Q: What is the target?

A: It is a response regulator from Bacillales bacteria, possibly a single domain of the protein.

Q: The binder is a 126-residue nanobody, and both chains are numbered sequentially.

Target: MNLTIKSNKLVIIKRDRILFIPLNEIFNFERFNQKTYIQTYNEEIHIRDSLKYLETILPEQFKRTHRSFIINTEHVRELKVLNNNTYEAFLPGDNQALVNRELIKLVL

Starting nanobody: QVQLQESGGGLVMTGGSLRLSCAVSGRTFDLNLYAWFRQAPGKEREFVSGMSWFYEVSYSADSVKDRFTISRDKTKNTVYLQMNSLKPEDTAVYYCAASSSRYFGLVRDLRGLDYWGQGTQVTVSS

Structure prediction before any mutation:
């Protein structure tokens, strides 16, 4: 098991280190090309675990808003219409995130 | 290296339709962003339509968003721009562009796209 939630932290077990990331420091999870990128206050971390698995362990403030994104709704600063089916979500830093229009209520 | 070659331009009447093609060749396996830009005489090159292949999202400039659609055929490795309801102000040289970046916002930024085609002329007459 490489991922668990303990004491309000995401615990990530890697080959040569263990990361303890406070949940309130996580902005989003982005799936790209079979990797999951974790955007945090301090750094970008990548893992191989799926967004589907992450949904089963993450607490309620984390919402699956798109097939490629889980966002921390506590950090969303703005939603902006991108096209008829999609909003662009703006979070701190140079992060990117998408919200399907049918899922916008998860963020509101 | 990646090479892009546009085709399908030409003369078309106001209200007509045209489909531009962009053949993509070379080291293409990690390309994600694809875009069309255009440049009219005396004007700067401007964003028309773009997409992220991996995020399955597309986006068009407000001036064309109800008329132009970008798409990609992976089996032919070709990007398309379907242009409907053409107007004289759509007259321009159209350029295809691409990037391996995962940051889809860069699809709108001239400096965020690494590979460019030579362009194809579209002329819309009254």
């Amino acid at each position: 098991m490489n991922l668990t939630i303990k004491s309000n932290k995401l615990v990530i077990i890697k080959r040569d280190r263990i990361l303890f990331i406070p949940l309130n420091e996580i902005f989003n999870f982005e799936r790209f090309n079979q990797k999951t990128y974790i955007q945090t206050y301090n750094e970008e971390i990548h893992i191989r675990d799926s967004l589907k698995y992450l949904e089963t362990i993450l607490p309620e403030q984390f919402k699956r808003t798109h097939r490629s994104f889980i966002i921390n709704t506590e950090h969303v600063r703005e939603l902006k219409v991108l096209n008829n089916n999609t909003y662009e979500a703006f979070l701190p830093g140079d992060n990117q995130a998408l919200v399907n229009r049918e899922l916008i209520k998860l963020v509101l | 290296q990646v090479q892009l070659q546009e085709s399908g331009g030409g003369l078309v009447m106001t209200g007509g339709s045209l489909r531009l093609s962009c053949a993509v060749s070379g080291r293409t396996f990690d390309l994600n962003l694809y875009a069309w830009f255009r440049q009219a005489p005396g004007k700067e090159r401007e964003f028309v339509s773009g997409m992220s292949w991996f995020y399955e999202v597309s986006y068009s400039a407000d001036s064309v968003k109800d008329r132009f659609t970008i798409s990609r055929d992976k089996t032919k490795n070709t990007v398309y721009l379907q242009m409907n309801s053409l107007k004289p102000e759509d007259t321009a040289v159209y350029y295809c562009a691409a990037s391996s970046s995962r940051y889809f916002g860069l699809v709108r930024d001239l400096r965020g796209l690494d590979y460019w085609g030579q362009g194809t002329q579209v002329t819309v007459s009254s």

Where does it sit?

A: It covers strands and loops carrying the target's acidic Glu30, Glu44 and Glu88, basic Arg67, and hydrophobic Phe32, Phe69, Leu82 and Leu98. The nanobody's CDR2 and CDR3 loops supply most contacts. Every structure and binding outcome here is computed, not measured.

Q: What do the nanobody mutations Y55L, R102E and F104Y do?

A: The design is predicted to bind far worse, with no reliable placement on the target. Originally, Tyr55 lies against the target's Glu30, Phe32, Ser68 and Phe69, while Arg102 forms salt bridges with its Glu30 and Glu44. Glutamate would plausibly repel those acids, though the three mutations cannot be separated.

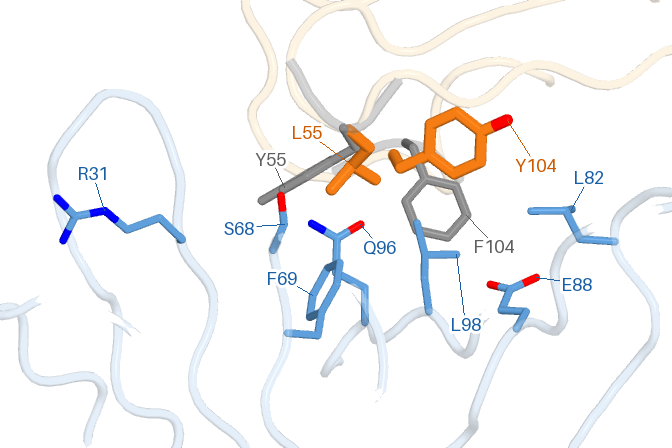
Y55L and F104Y overlaid on the earlier pose near target Phe69, Glu88 and Leu98, with old side chains gray, new ones orange and target residues blue. These views use one predicted model apiece and draw its polar contacts as dashes; the description keeps to bonds found in a majority of the models.

Q: What about Y55F, S58M and G105R?

A: The modelled interaction gets stronger, making this the current lead. Phe55 gives up tyrosine's hydrogen bond to target Glu30 but keeps its packing and gains a backbone hydrogen bond to target His66. Met58 preserves the backbone bond to target Asn83. Where Gly105 only grazed the target, Arg105 forms a salt bridge with its Glu88 and a hydrogen bond to its Asn95 backbone. That charge pairing may help, although Tyr103 loses packing against target Gln96.

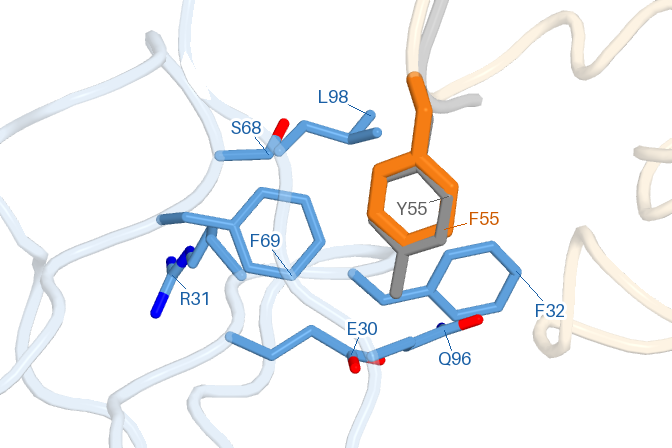
Y55F beside target Glu30, Phe32, Ser68 and Phe69.

Q: How does that lead respond to F54Q, F55S and S101L?

A: They are predicted to be severely damaging, leaving the binding arrangement uncertain. In the lead, Phe54 and Phe55 both rest against target Phe32, and Ser101 has no steady contact. Replacing both rings with polar groups probably strips away hydrophobic packing.

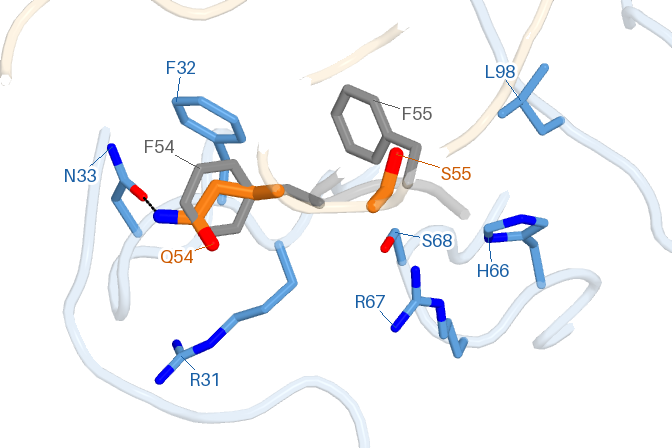
F55S and F54Q near target Phe32, Arg67 and Ser68.

Q: And F55K, F104Y and R105L?

A: This set is computed to be highly unfavorable and yields no dependable complex. Lysine would bring a charge to where Phe55 meets the target's aromatic rings, and leucine cannot replace Arg105's salt bridge to target Glu88. Either could contribute.

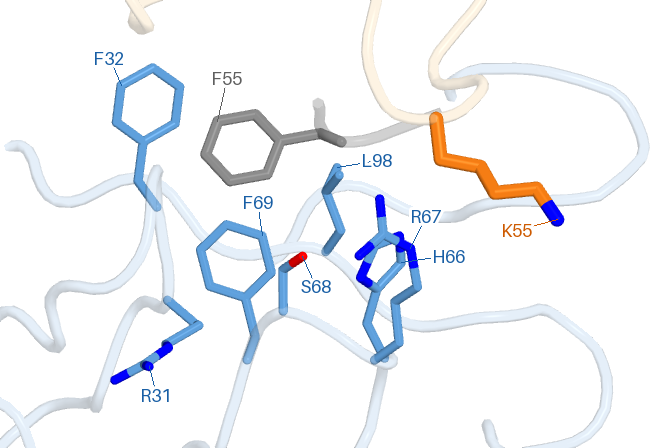
F55K overlaid on the earlier pose near target Phe32 and Phe69.

Q: What happens with F54E and F104Y?

A: The pair is predicted to be tolerated, with binding about the same, so the lead stays. Glu54 keeps the contact with target Phe32 and the backbone bond to target Arg67, suggesting that a ring is dispensable here. Tyr104 retains phenylalanine's packing against target Glu88, Gln96 and Leu98, and adds a hydrogen bond to Glu88 without evident net benefit.

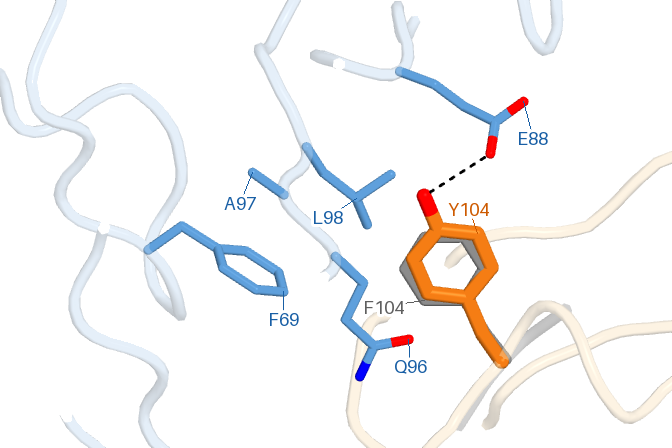
F104Y beside target Glu88, Gln96 and Leu98.

Q: How do F54K and R102F fare?

A: Much worse binding is predicted, and the nanobody's position is unresolved. Arg102 both pairs with the target's acids and lies along its Phe32 and Tyr37. Phenylalanine might supply the packing, but not the charge. Lys54 would also put a positive charge near target Arg67.

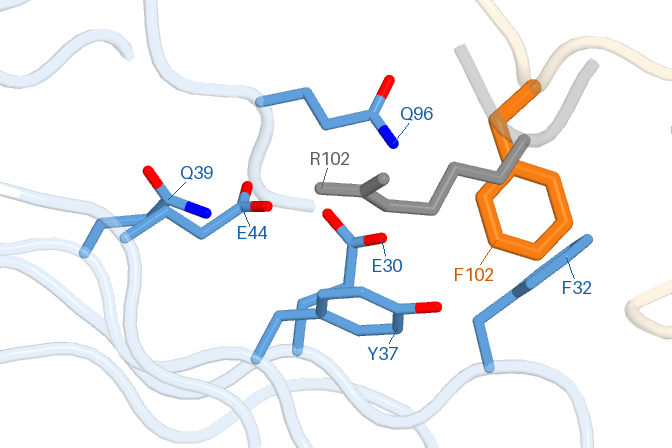
R102F overlaid on the earlier pose near target Glu30, Tyr37 and Glu44.

Q: What about F54T, R102V and F104L?

A: The modelled interaction gets far weaker, with no trustworthy fit. All three side chains shrink, likely reducing contact with target Phe32, Gln96 and Leu98, and valine cannot form Arg102's salt bridges.

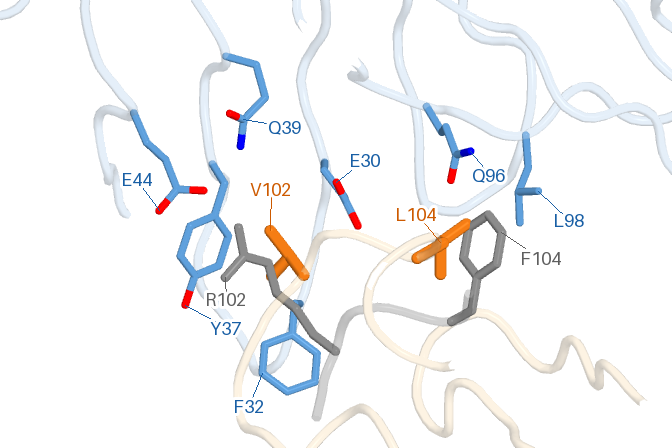
R102V and F104L near target Glu30, Glu44, Gln96 and Leu98.

Q: And V57T, Y59G and R102T?

A: These are predicted to be very damaging, and no clear binding mode emerges. The lead's Val57 touches target Leu82, Thr86 and Leu98, and Tyr59 also leans on Leu82. Glycine removes that ring, while threonine at 102 is short and uncharged, so losses in both loops are plausible.

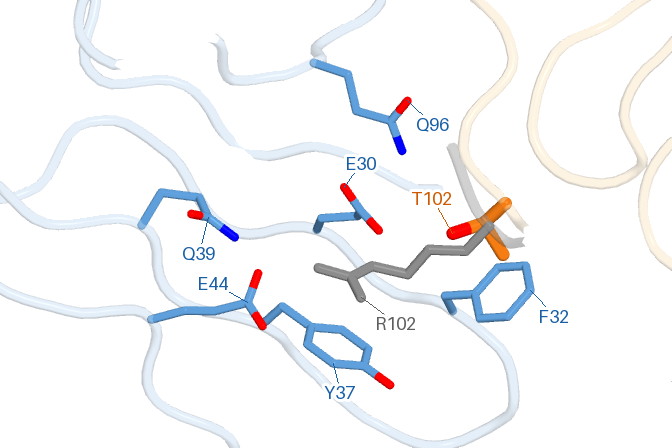
R102T overlaid on the earlier pose near target Glu30 and Glu44.

Q: What comes of V57T, M58Y and L110E?

A: This design is predicted to bind better and becomes the current lead. Thr57, similar in size to valine, keeps contact with target Leu98 and hydrogen-bonds to target Asn83. Tyr58 retains the backbone bond to Asn83 and adds packing against it. Position 110 has no steady contact before or after. Elsewhere, Arg108 gains a salt bridge to target Glu88, and Phe104 shifts its packing to target Leu82. The closer engagement of Asn83 may help, but no mutation is isolated.

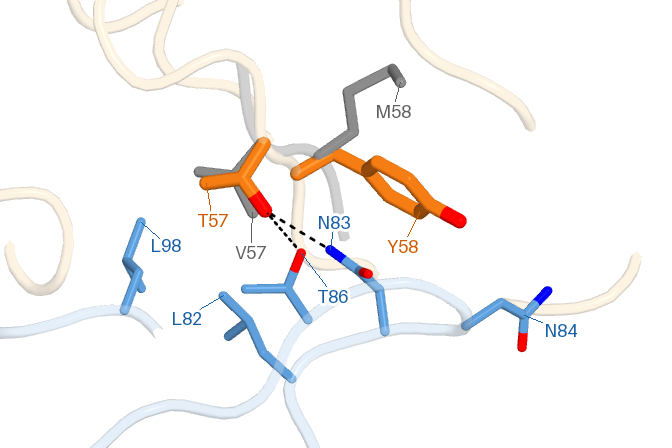
V57T and M58Y beside target Leu82, Asn83 and Leu98.

Q: What do R102G and Y103L do to this lead?

A: They are computed to be strongly unfavorable. Gly102 only brushes target Glu30 and Phe32, losing both salt bridges, and position 103 remains marginal. Phe104's backbone bond to target Gln96 and Arg105's salt bridge also disappear, suggesting that Arg102 helps hold CDR3 in place.

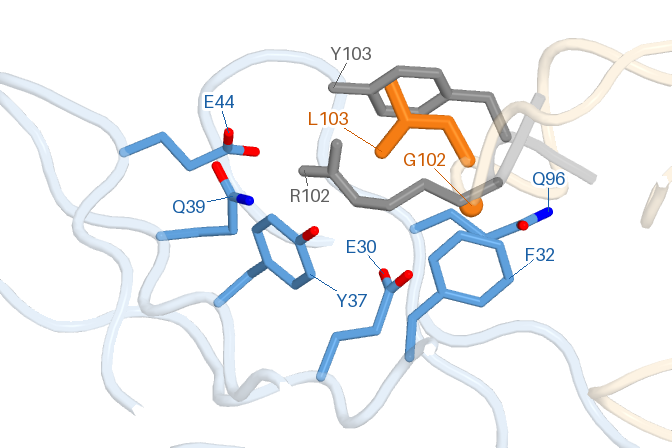
R102G and Y103L near target Glu30, Phe32 and Glu44.

Q: How about F54Y, T57S and S101V?

A: The modelled interaction becomes much weaker. Ser57 still hydrogen-bonds to target Asn83 but, lacking threonine's methyl group, no longer rests on target Leu98. Tyr54 keeps its contacts and adds target Asn33, while Val101 loses a faint touch on target Phe32. These modest changes do not fully explain so large a drop.

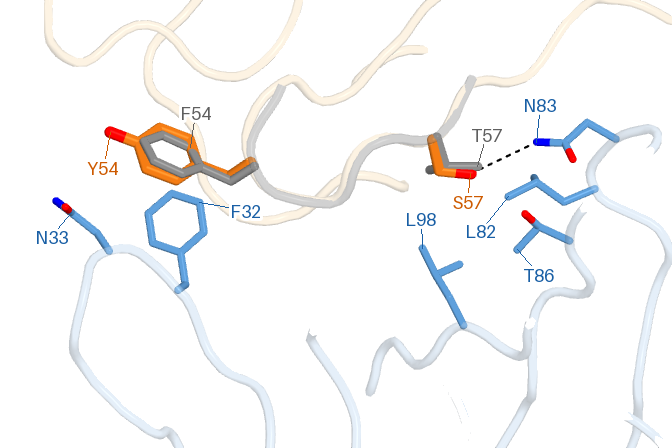
F54Y and T57S near target Phe32, Asn33, Asn83 and Leu98.

Q: And F55M, R102M and F104Y?

A: Binding is predicted to be far worse, with no convincing docked structure. Methionine is long and hydrophobic but offers neither Phe55's flat ring nor Arg102's charge. Those losses are likelier causes than Tyr104, which an earlier design accommodated.

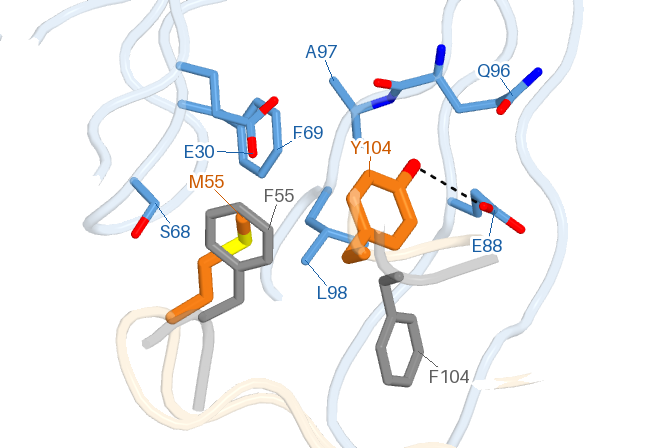
F55M and F104Y near target Phe69, Glu88 and Leu98.

Q: What happens with F55Y, Y58S and F104Y?

A: The combination is predicted to be highly damaging. Tyr55 and Tyr104 hydrogen-bond to target Glu30 and Glu88 respectively, but the backbone bonds from positions 54 and 55 to target Arg67 and His66 vanish. Ser58 keeps its backbone bond to target Asn83 and loses the packing. The new hydroxyl bonds apparently fail to compensate for a less snug CDR2.

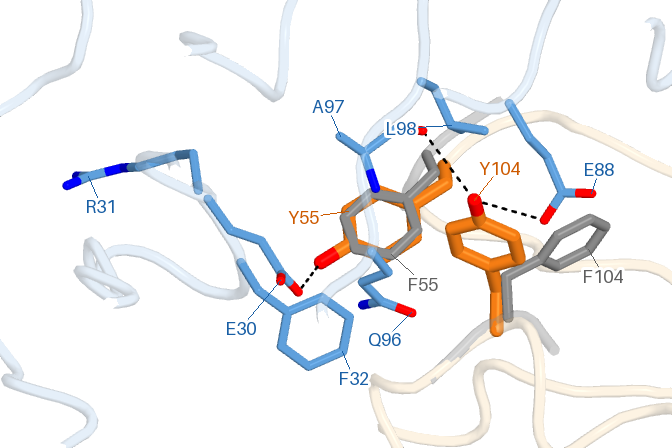
F55Y and F104Y beside target Glu30, Phe32, Glu88 and Gln96.

Q: What about F54E and V107M?

A: This pair is computed to be favorable and gives the new current lead. Glu54 preserves the contacts with target Phe32 and Arg67, and position 107 still makes no steady contact. Phe104 moves from target Leu82 back to Glu88, Gln96 and Leu98, while Arg105 stops resting on Gln96. The contacts offer no clear explanation, and since F54E with F104Y was neutral, glutamate alone cannot be credited.

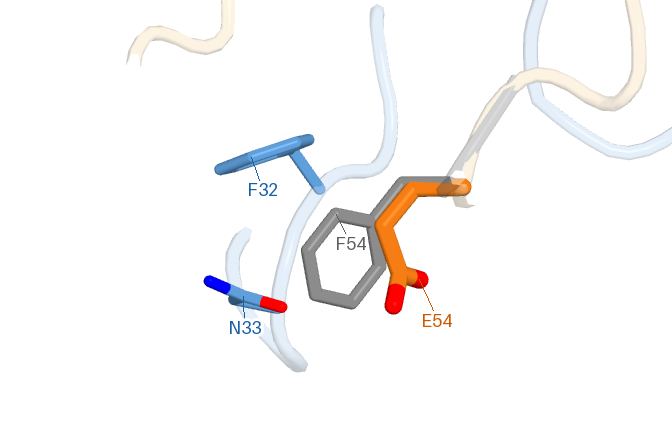
F54E beside target Phe32 and Asn33.

Q: How does that lead take Y58N and R102L?

A: It is predicted to bind much worse, and its orientation becomes unreliable. Asparagine removes the ring lying against target Asn83, and leucine cannot pair with target Glu30 or Glu44. The lost charge is the stronger suspect, given the other replacements of Arg102.

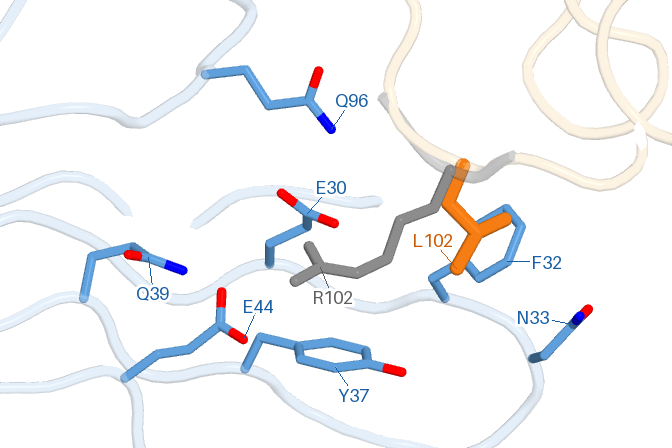
R102L overlaid on the earlier pose near target Glu30, Phe32 and Glu44.

Q: And F55Y, S100G and Y103P?

A: The modelled interaction gets far weaker. Tyr55 hydrogen-bonds to target Glu30 and this time keeps its backbone bond to target His66, but Arg102 loses its salt bridge to Glu30. Gly100 loses a faint contact with target Phe32, which Pro103 now touches. Nanobody Asn32 and Thr57 lose packing, and new polar contacts elsewhere, including nanobody Asp62 with target Lys80, evidently do not compensate. Glycine and proline may reshape CDR3, or the tyrosine may compete for Glu30.

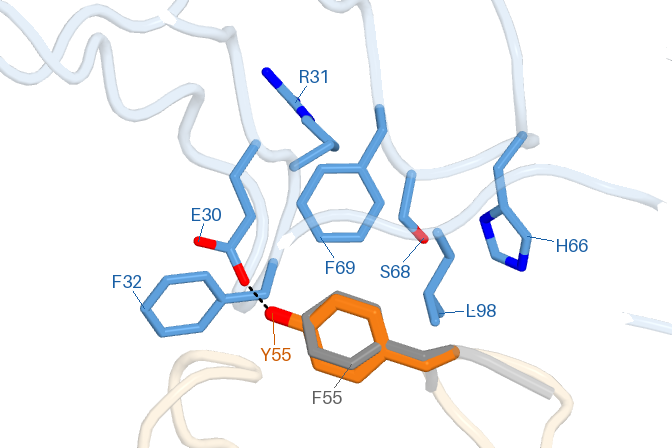
F55Y beside target Glu30, Phe32, His66 and Phe69.

Q: What do Y58Q and F104K do?

A: They are computed to be very unfavorable, leaving no credible arrangement of the complex. Both remove rings, one against target Asn83 and the other against target Glu88, Gln96 and Leu98. Lysine might pair with Glu88, but probably replaces the hydrophobic packing poorly.

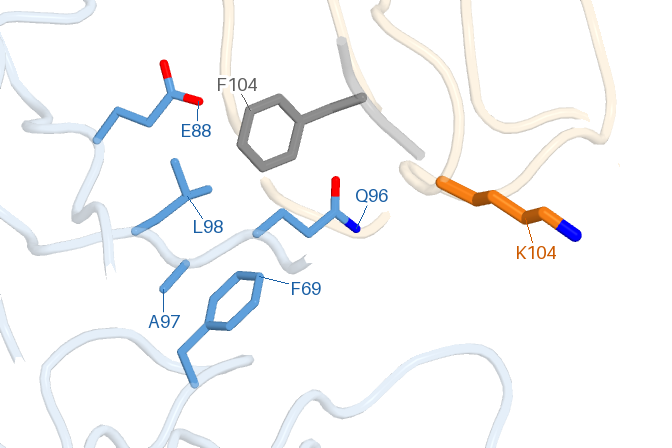
F104K overlaid on the earlier pose near target Glu88, Gln96 and Leu98.

Q: Which design is best overall?

A: It is the lead carrying F54E, Y55F, V57T, S58Y, G105R, V107M and L110E. It is predicted to bind far better than the start, with a confidently modelled interface.

Final nanobody: QVQLQESGGGLVMTGGSLRLSCAVSGRTFDLNLYAWFRQAPGKEREFVSGMSWEFETYYSADSVKDRFTISRDKTKNTVYLQMNSLKPEDTAVYYCAASSSRYFRLMRDERGLDYWGQGTQVTVSS

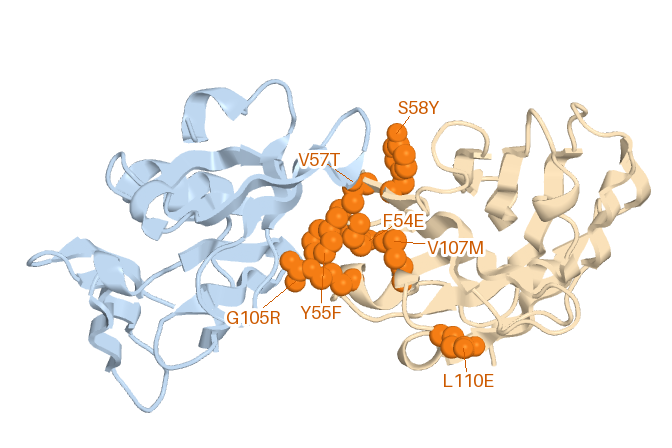
The whole final complex, with the target pale blue, the nanobody pale orange and side chains that differ from the start as orange spheres.

Q: What does this target want from a binder?

A: In CDR3, the predictions favor positive charge facing the target's acids: Arg102 for Glu30 and Glu44, and Arg105 and Arg108 for Glu88. Every design replacing Arg102 is predicted to bind far worse, though always alongside other mutations. Position 104 suits an aromatic ring against target Gln96 and Leu98.

In CDR2, they favor Phe55 against target Phe32 and Phe69, Thr57 combining a hydroxyl for target Asn83 with a methyl for target Leu98, and Tyr58 against Asn83. The best design also retains Glu56's salt bridge to target Arg67 and Tyr59 against target Leu82. Position 54 accepts phenylalanine or glutamate, both keeping the backbone bond to Arg67.

The predictions argue against losing Arg102's charge, removing the ring at 55 or 104, and trading close packing and backbone bonds for extra side-chain hydrogen bonds.